# Mutational analysis of a minibinder against a YbaK domain protein

The target was a YbaK/aminoacyl-tRNA synthetase-associated domain-containing protein from Lactobacillaceae.

Target sequence: MSLENVRSFFKQYQLENRIHVFDESTATVAEAAAVLEVKPEQIAKTLAFSLKERPIVIVTEGTAKISNPKYKAAFKQRAHMVKADELEDLIGHPLGGVCPFALKPAVDVYLDESLKKHDVIYPAAGTANAAVKLTVAELEKYAQPVAWVYVIKE

Starting binder sequence: DFEELIRLIFQIKDEASLVALDRAVERVLASRREYRRLRRRSARRRRSDDDGARYYSPDYEERLYRIRRIILRELRERFGDARVLRALNQ

Predicted structure:
């Protein structure tokens, strides 16, 4: 179970209590923001792309949108999103639960500079009704990104 | 082997050599992904091939991904995010 994998991931750091499971959906930024009673900008959304025949994830603030020119400049390839029906096999998480933790081994993580505007942010936690509360510093520590990128629209 | 690769990562001091090592590891991983893809398409994937299995086991691949993560962390720590991104996406 994807949620159980995220729980096990955070348990090794004694942070599993940061994971909250809800009766309501948190599958979208708007839903998560409503359930958590925070601004949509405090939701950390994780987008999955195919890069040179392997998956990557990019984490951005919730309201940010990918800039295709900036993405192409950074990765030297057009953005190609992972299809919803391939997410669990390639990334390790279902649609609505994608996060940068407990990923399949092949998946590289990138953090977008848009996240740096906030102290506390809320990524998903492996299912469409779970989220985890972290600081941006904790996100960087536990997601262990390949690099920070700036690939969102102004 | 595995420990030897880790020792080599910390002995290599220049960016180009670390990038070359990452590319070599990734070529092995890409070859394994292609091998599994061809086996999945072919009924012959049920035939035993112990030599192939030894070099492409899930444990071996997972160790290679860990090696890649160590290389990437060292590249980032030593040369910065922008340099790493540029070097890996040439």
């Amino acid at each position: 179970m994807s949620l159980e994998n995220v729980r096990s991931f955070f348990k090794q750091y004694q942070l599993e209590n940061r994971i909250h499971v809800f009766d309501e959906s948190t599958a979208t930024v708007a839903e998560a923001a409503a359930v958590l009673e925070v601004k949509p900008e405090q939701i950390a959304k994780t987008l999955a792309f195919s890069l040179k025949e392997r998956p990557i994830v990019i984490v951005t603030e919730g309201t940010a949108k990918i800039s295709n020119p900036k993405y192409k400049a950074a990765f030297k390839q057009r953005a190609h999103m992972v299809k919803a029906d391939e997410l669990e096999d390639l990334i390790g998480h279902p649609l609505g639960g994608v996060c940068p933790f407990a990923l399949k081994p092949a998946v590289d993580v990138y953090l977008d500079e848009s996240l740096k505007k906030h102290d506390v942010i809320y990524p998903a936690a492996g299912t469409a009704n779970a989220a985890v509360k972290l600081t941006v510093a904790e996100l960087e520590k536990y997601a262990q990104p390949v690099a920070w990128v700036y690939v969102i629209k102004e | 082997d595995f420990e030897e690769l880790i020792r080599l990562i910390f002995q290599i001091k220049d960016e180009a050599s670390l990038v070359a090592l990452d590319r070599a590891v990734e070529r092995v991983l890409a070859s394994r992904r292609e091998y599994r893809r061809l086996r999945r398409r072919s009924a012959r994937r049920r035939r035993s091939d112990d030599d192939g299995a030894r070099y492409y086991s899930p444990d071996y691949e997972e160790r290679l991904y860990r090696i890649r993560r160590i290389i990437l962390r060292e590249l980032r720590e030593r040369f910065g995010d922008a340099r790493v991104l540029r070097a890996l996406n040439q």

All structures and effects on binding are a computational model's estimates, presumably reasonable but never measured.

## 1. Y65V/N89L

Binder Y65, on helix 3, rested against target loop residues P105 and A106. Binder N89, on helix 4, contacted target F75 and hydrogen-bonded to the A74 backbone. The Y65V/N89L variant was predicted to bind less well than the starting design, which remained the incumbent. It could not be placed reliably on the target. Losing the ring, the polar amide or both may have been responsible.

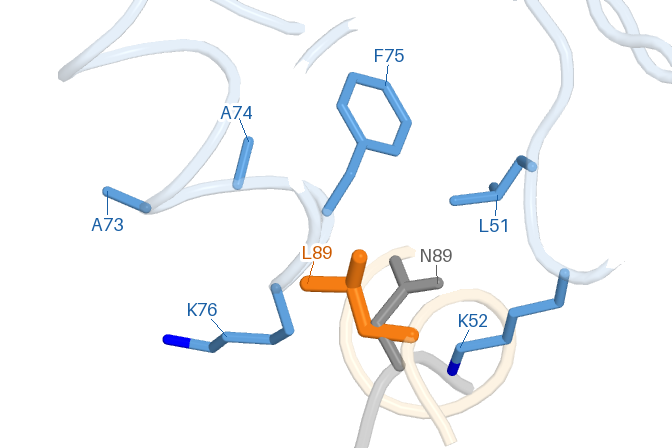
N89L near target K52, A74 and F75, with the old side chain gray, the new one orange and target residues blue. Each close-up shows one of several predicted models, with close polar atoms joined by dashes; a bond that most other predictions lack is treated as absent in the text.

## 2. D81S

Binder D81, on helix 4, lay against target A147 and W148. Modelling suggested that D81S would make the binder more potent, and the variant became the incumbent. Serine kept these contacts and added a hydrogen bond to the W148 backbone, so a small, neutral hydroxyl probably suited this loop better than a carboxylate. Elsewhere, binder E26 gained a salt bridge to target R54 and binder R76 a hydrogen bond to the target P145 backbone, while binder L85 lost contact with target F75.

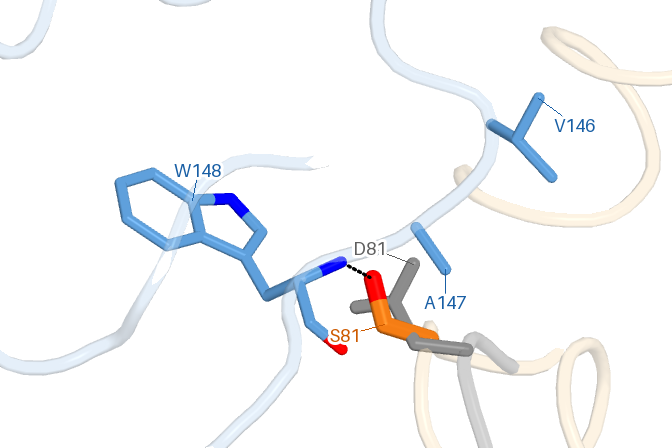
D81S beside target V146, A147 and W148.

## 3. E26D

Binder E26, on helix 2, formed a salt bridge with target R54. With E26D, the complex was expected to be about as stable as before, and the incumbent stood. The shorter aspartate still reached R54, suggesting that either acid could serve.

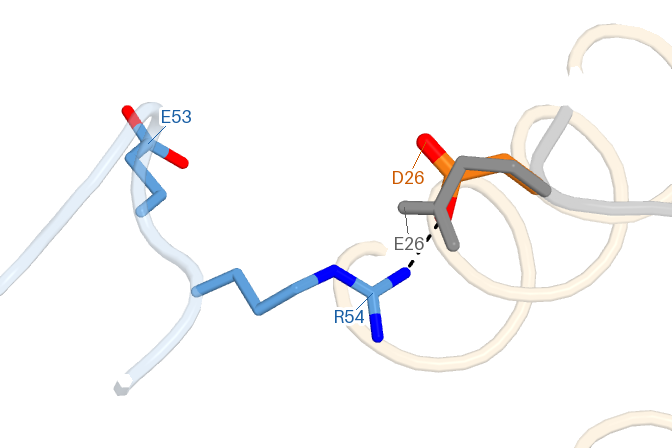
E26D beside target E53 and R54.

## 4. L88K

Binder L88, on helix 4, only grazed target V146. The predicted outcome of L88K was a large loss of target engagement, and it was discarded. No dependable binding mode emerged. Lysine may have brought an unwelcome charge close to target R54, which would show how a lightly contacting position can still be restrictive.

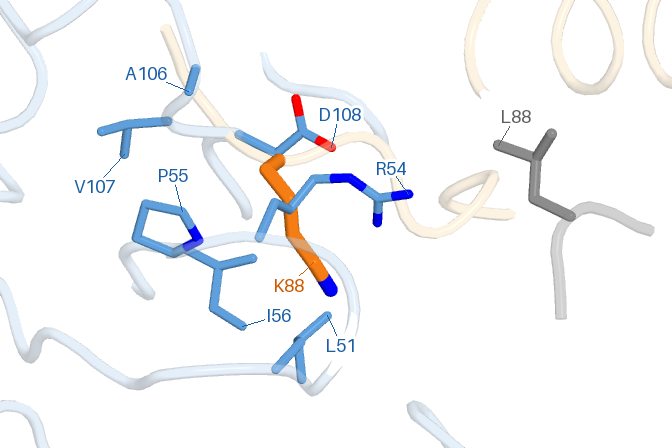
L88K near target L51, R54 and D108.

## 5. R68N/L88I

Binder R68, on helix 3, formed a salt bridge with target D108 despite the nearby positive charge of target R54. Binder L88 brushed target V146. The computed affinity of R68N/L88I fell far below that of the incumbent, which was retained. The variant's placement was uncertain. Asparagine could not form the salt bridge, and isoleucine branches closer to the backbone than leucine, but neither mutation was tested alone.

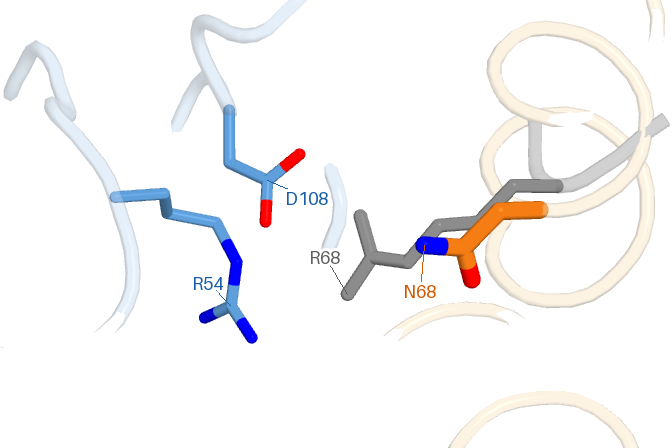
R68N near target R54 and D108.

## 6. R33K/Y65W

Binder R33, on helix 2, sat near the like-charged target R54, and binder Y65 covered target P105 and A106. In the prediction, R33K/Y65W underperformed the incumbent and was dropped. Its position on the target was unresolved. Because lysine preserved the charge, the bulkier tryptophan was a plausible cause, although R33K could not be excluded.

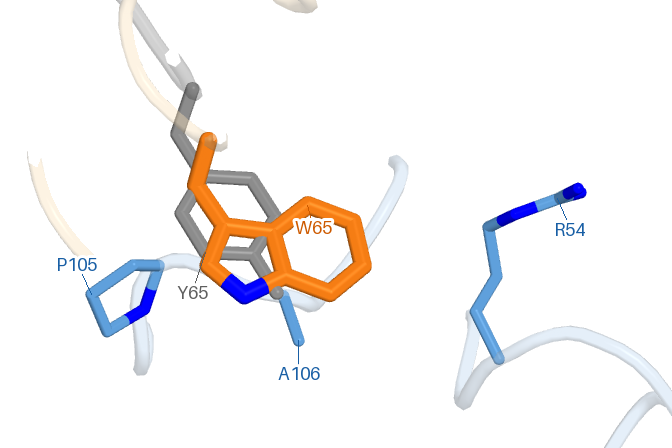
Y65W near target R54, P105 and A106.

## 7. Y65V

The ring of binder Y65 lay over target P105 and A106. Y65V alone was predicted to leave the binder far less potent, and it was not kept. The model found no convincing arrangement of the complex. Aromatic rings stack well against proline, and the short, branched valine probably could not replace that surface.

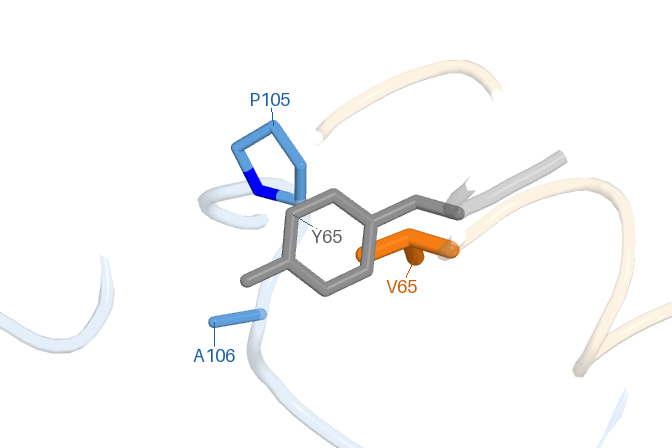
Y65V near target P105 and A106.

## 8. R69H

Binder R69, on helix 3, hydrogen-bonded to the backbone of target P105 and V107 and formed a salt bridge with D108. With R69H, the modelled complex was much less stable, so the incumbent stayed. No trustworthy orientation was obtained. Histidine, shorter and mostly uncharged, presumably could not reach the backbone carbonyls and the acid together.

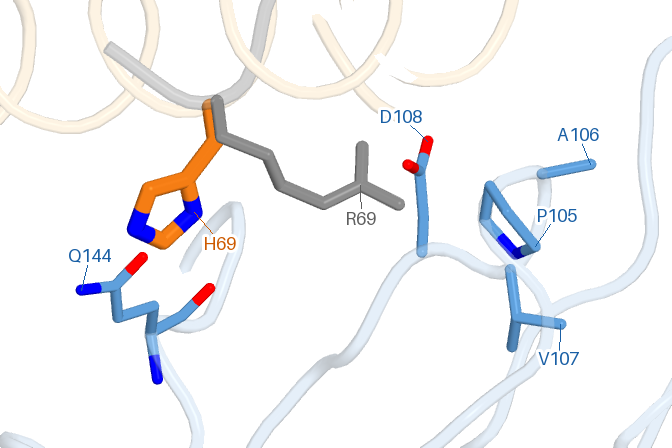
R69H near target P105, V107 and D108.

## 9. R73L

Binder R73, on helix 3, made only marginal contact with target Q144. The computed effect of R73L on engagement was an improvement, and this variant became the incumbent. Leucine settled against Q144. A compact nonpolar side chain may have fitted better than a flexible, charged one that formed no salt bridge with the target.

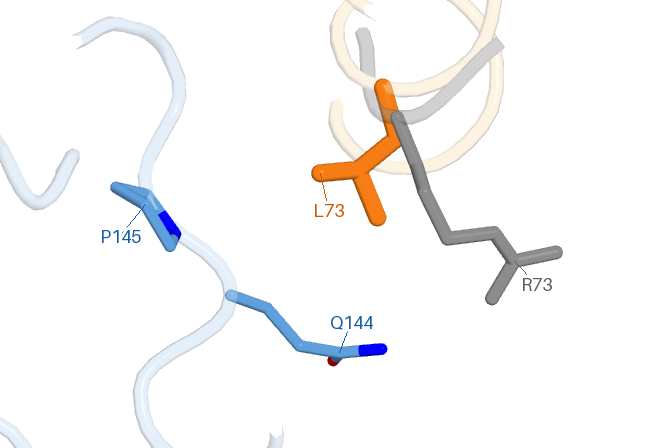
R73L beside target Q144 and P145.

## 10. E62T

Binder E62, on helix 3, leaned on target P105. Predicted affinity for E62T showed no real departure from the incumbent, and the mutation was not adopted. Threonine only skimmed P105, which suggested that this contact contributed little.

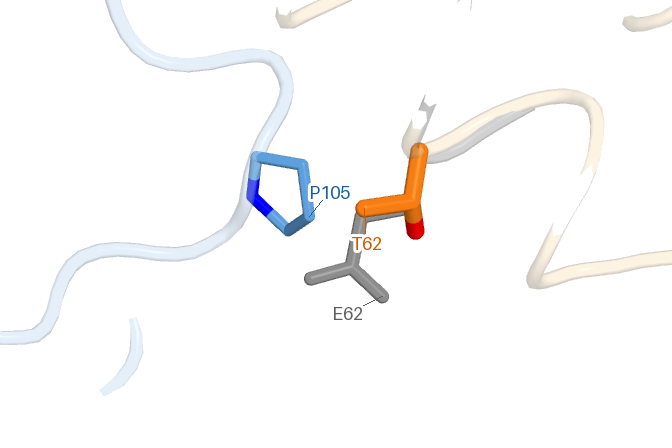
E62T beside target P105.

## 11. D22Y/D59R

Neither binder D22, on helix 2, nor binder D59, on helix 3, had a persistent target contact. The D22Y/D59R variant was predicted to outperform the incumbent by a wide margin and replaced it. Y22 hydrogen-bonded to target R54, while R59 made no lasting contact. Binder R68 exchanged its salt bridge with target D108 for a hydrogen bond to the A106 backbone. Binder L73 and R76 both gained contact with target V146, and R76 no longer pressed against P145. The gain could have reflected the new bond, this repacking or the binder's altered charge, and could not be assigned to either mutation.

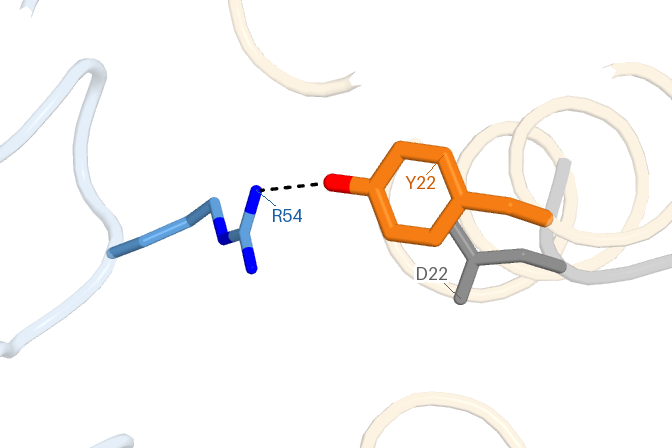
D22Y beside target R54.

## 12. Y65F

Binder Y65 still rested on target P105 and A106. Y65F was expected to leave potency about equal, and tyrosine was retained. Phenylalanine made the same contacts. Together with the valine and tryptophan variants, this suggested that a single aromatic ring suited the site and that the hydroxyl was dispensable.

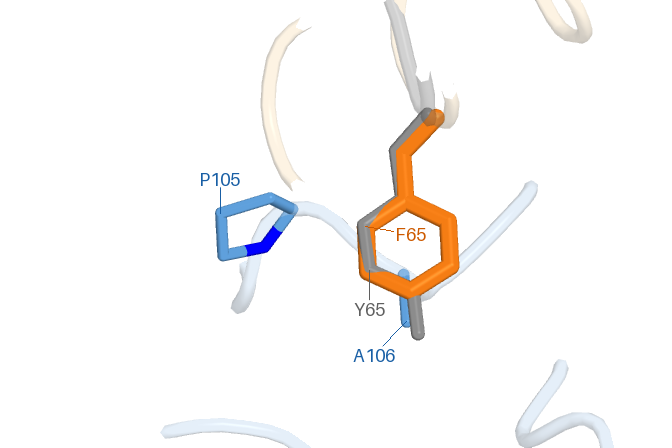
Y65F beside target P105 and A106.

## 13. L72H/R76E

On helix 3, binder L72 contacted target V146. Binder R76 formed a salt bridge with target E140, hydrogen-bonded to the P145 backbone and lay along V146 and A147. With L72H/R76E, the complex was predicted to be far less stable, and the pair was rejected. The binder could not be positioned with certainty. An acid facing E140 and a polar ring against V146 were both plausible causes.

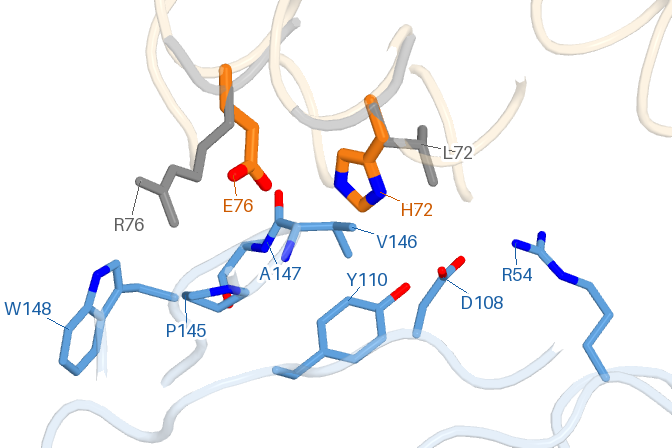
L72H/R76E near target P145, V146 and A147.

## 14. L73M

Binder L73 now sat against target V146. The modelled result of L73M was a loss of engagement, so leucine stayed. Methionine contacted both Q144 and V146, and binder R68 regained its salt bridge to target D108. These contacts did not explain the decline, although methionine's greater flexibility may have carried a cost.

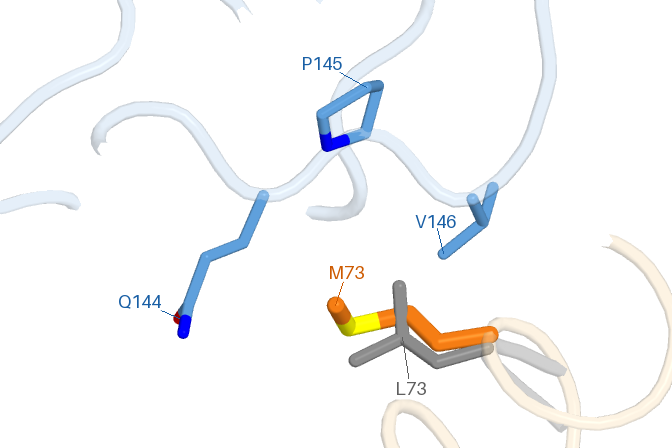
L73M beside target Q144, P145 and V146.

## 15. Y22K

Binder Y22 hydrogen-bonded to target R54. The computed affinity of Y22K was essentially that of the incumbent, which was kept. Lysine found no stable partner. Binder R68 switched from the target A106 backbone to D108, and binder L73 lost contact with target V146. The tyrosine's hydrogen bond therefore seemed unnecessary, and the earlier gain may have owed more to removing D22 or to D59R.

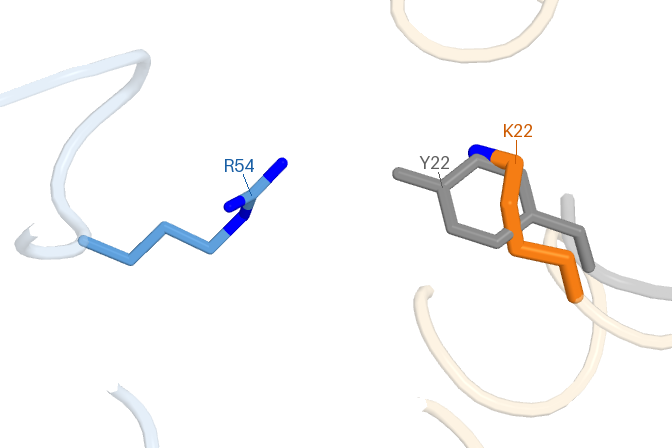
Y22K near target R54.

## 16. L88V

Binder L88 by now lay against target F75 and Y110. The L88V variant's predicted binding surpassed that of the incumbent, and it was carried forward. Valine touched target K52, R54 and Y110 only lightly, and binder R68 recovered its salt bridge with target D108. A smaller, uncharged side chain may have let the helices seat more comfortably, without the charge that lysine had introduced.

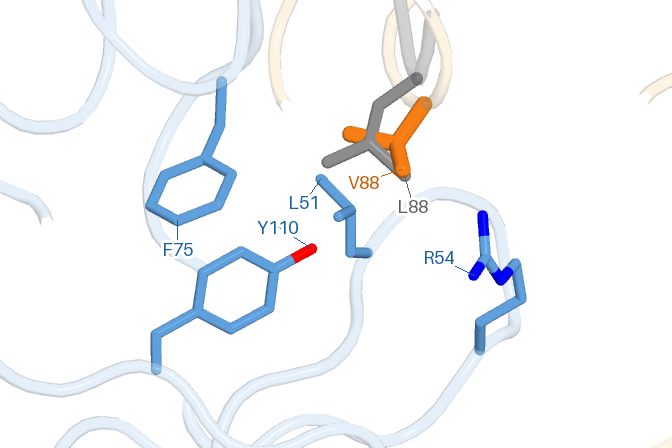
L88V near target R54, F75 and Y110.

## The final design

The best design overall carried D22Y/D59R/R73L/D81S/L88V. It was predicted to bind far better than the starting design, with a confidently modelled interface.

Final binder sequence: DFEELIRLIFQIKDEASLVALYRAVERVLASRREYRRLRRRSARRRRSDDDGARYYSPRYEERLYRIRRIILLELRERFGSARVLRAVNQ

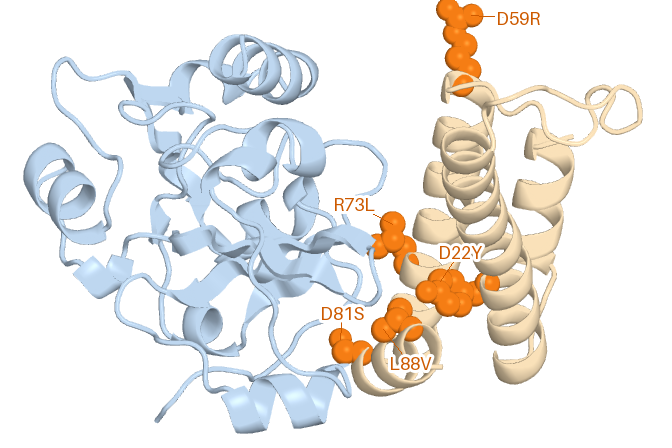
The final complex, with the target pale blue, the binder pale orange and side chains that differ from the start as orange spheres.

## What the predictions favored

Binder helices 3 and 4 carried most of the interface. On helix 3, the predictions favored tyrosine or phenylalanine at 65 over target P105 and A106, and leucine at 73 near target Q144 and V146. They also favored keeping binder R69, which initially engaged target D108 and the adjacent backbone, although it was not among the final contacts. Binder R68 near target D108, L72 against V146 and R76 opposite E140 appeared worth preserving, but were changed only in paired mutations.

On helix 4, the preference was for small side chains: serine at 81 to bond with the target W148 backbone, and valine at 88. Binder V84 contacted target V146 and A147, L85 contacted F75 and V149, and N89 bonded to K52 and the A74 backbone, though none was varied alone. The D22Y/D59R pair was strongly favored, while binder positions 22, 26 and 62 tolerated the later or isolated alternatives Y22K, E26D and E62T.

The predictions argued against valine at binder position 65, histidine at 69, lysine at 88 and, less strongly, methionine at 73. Paired mutations also cautioned against tryptophan at 65, removing the charge at 68, a polar ring at 72 and an acid at 76.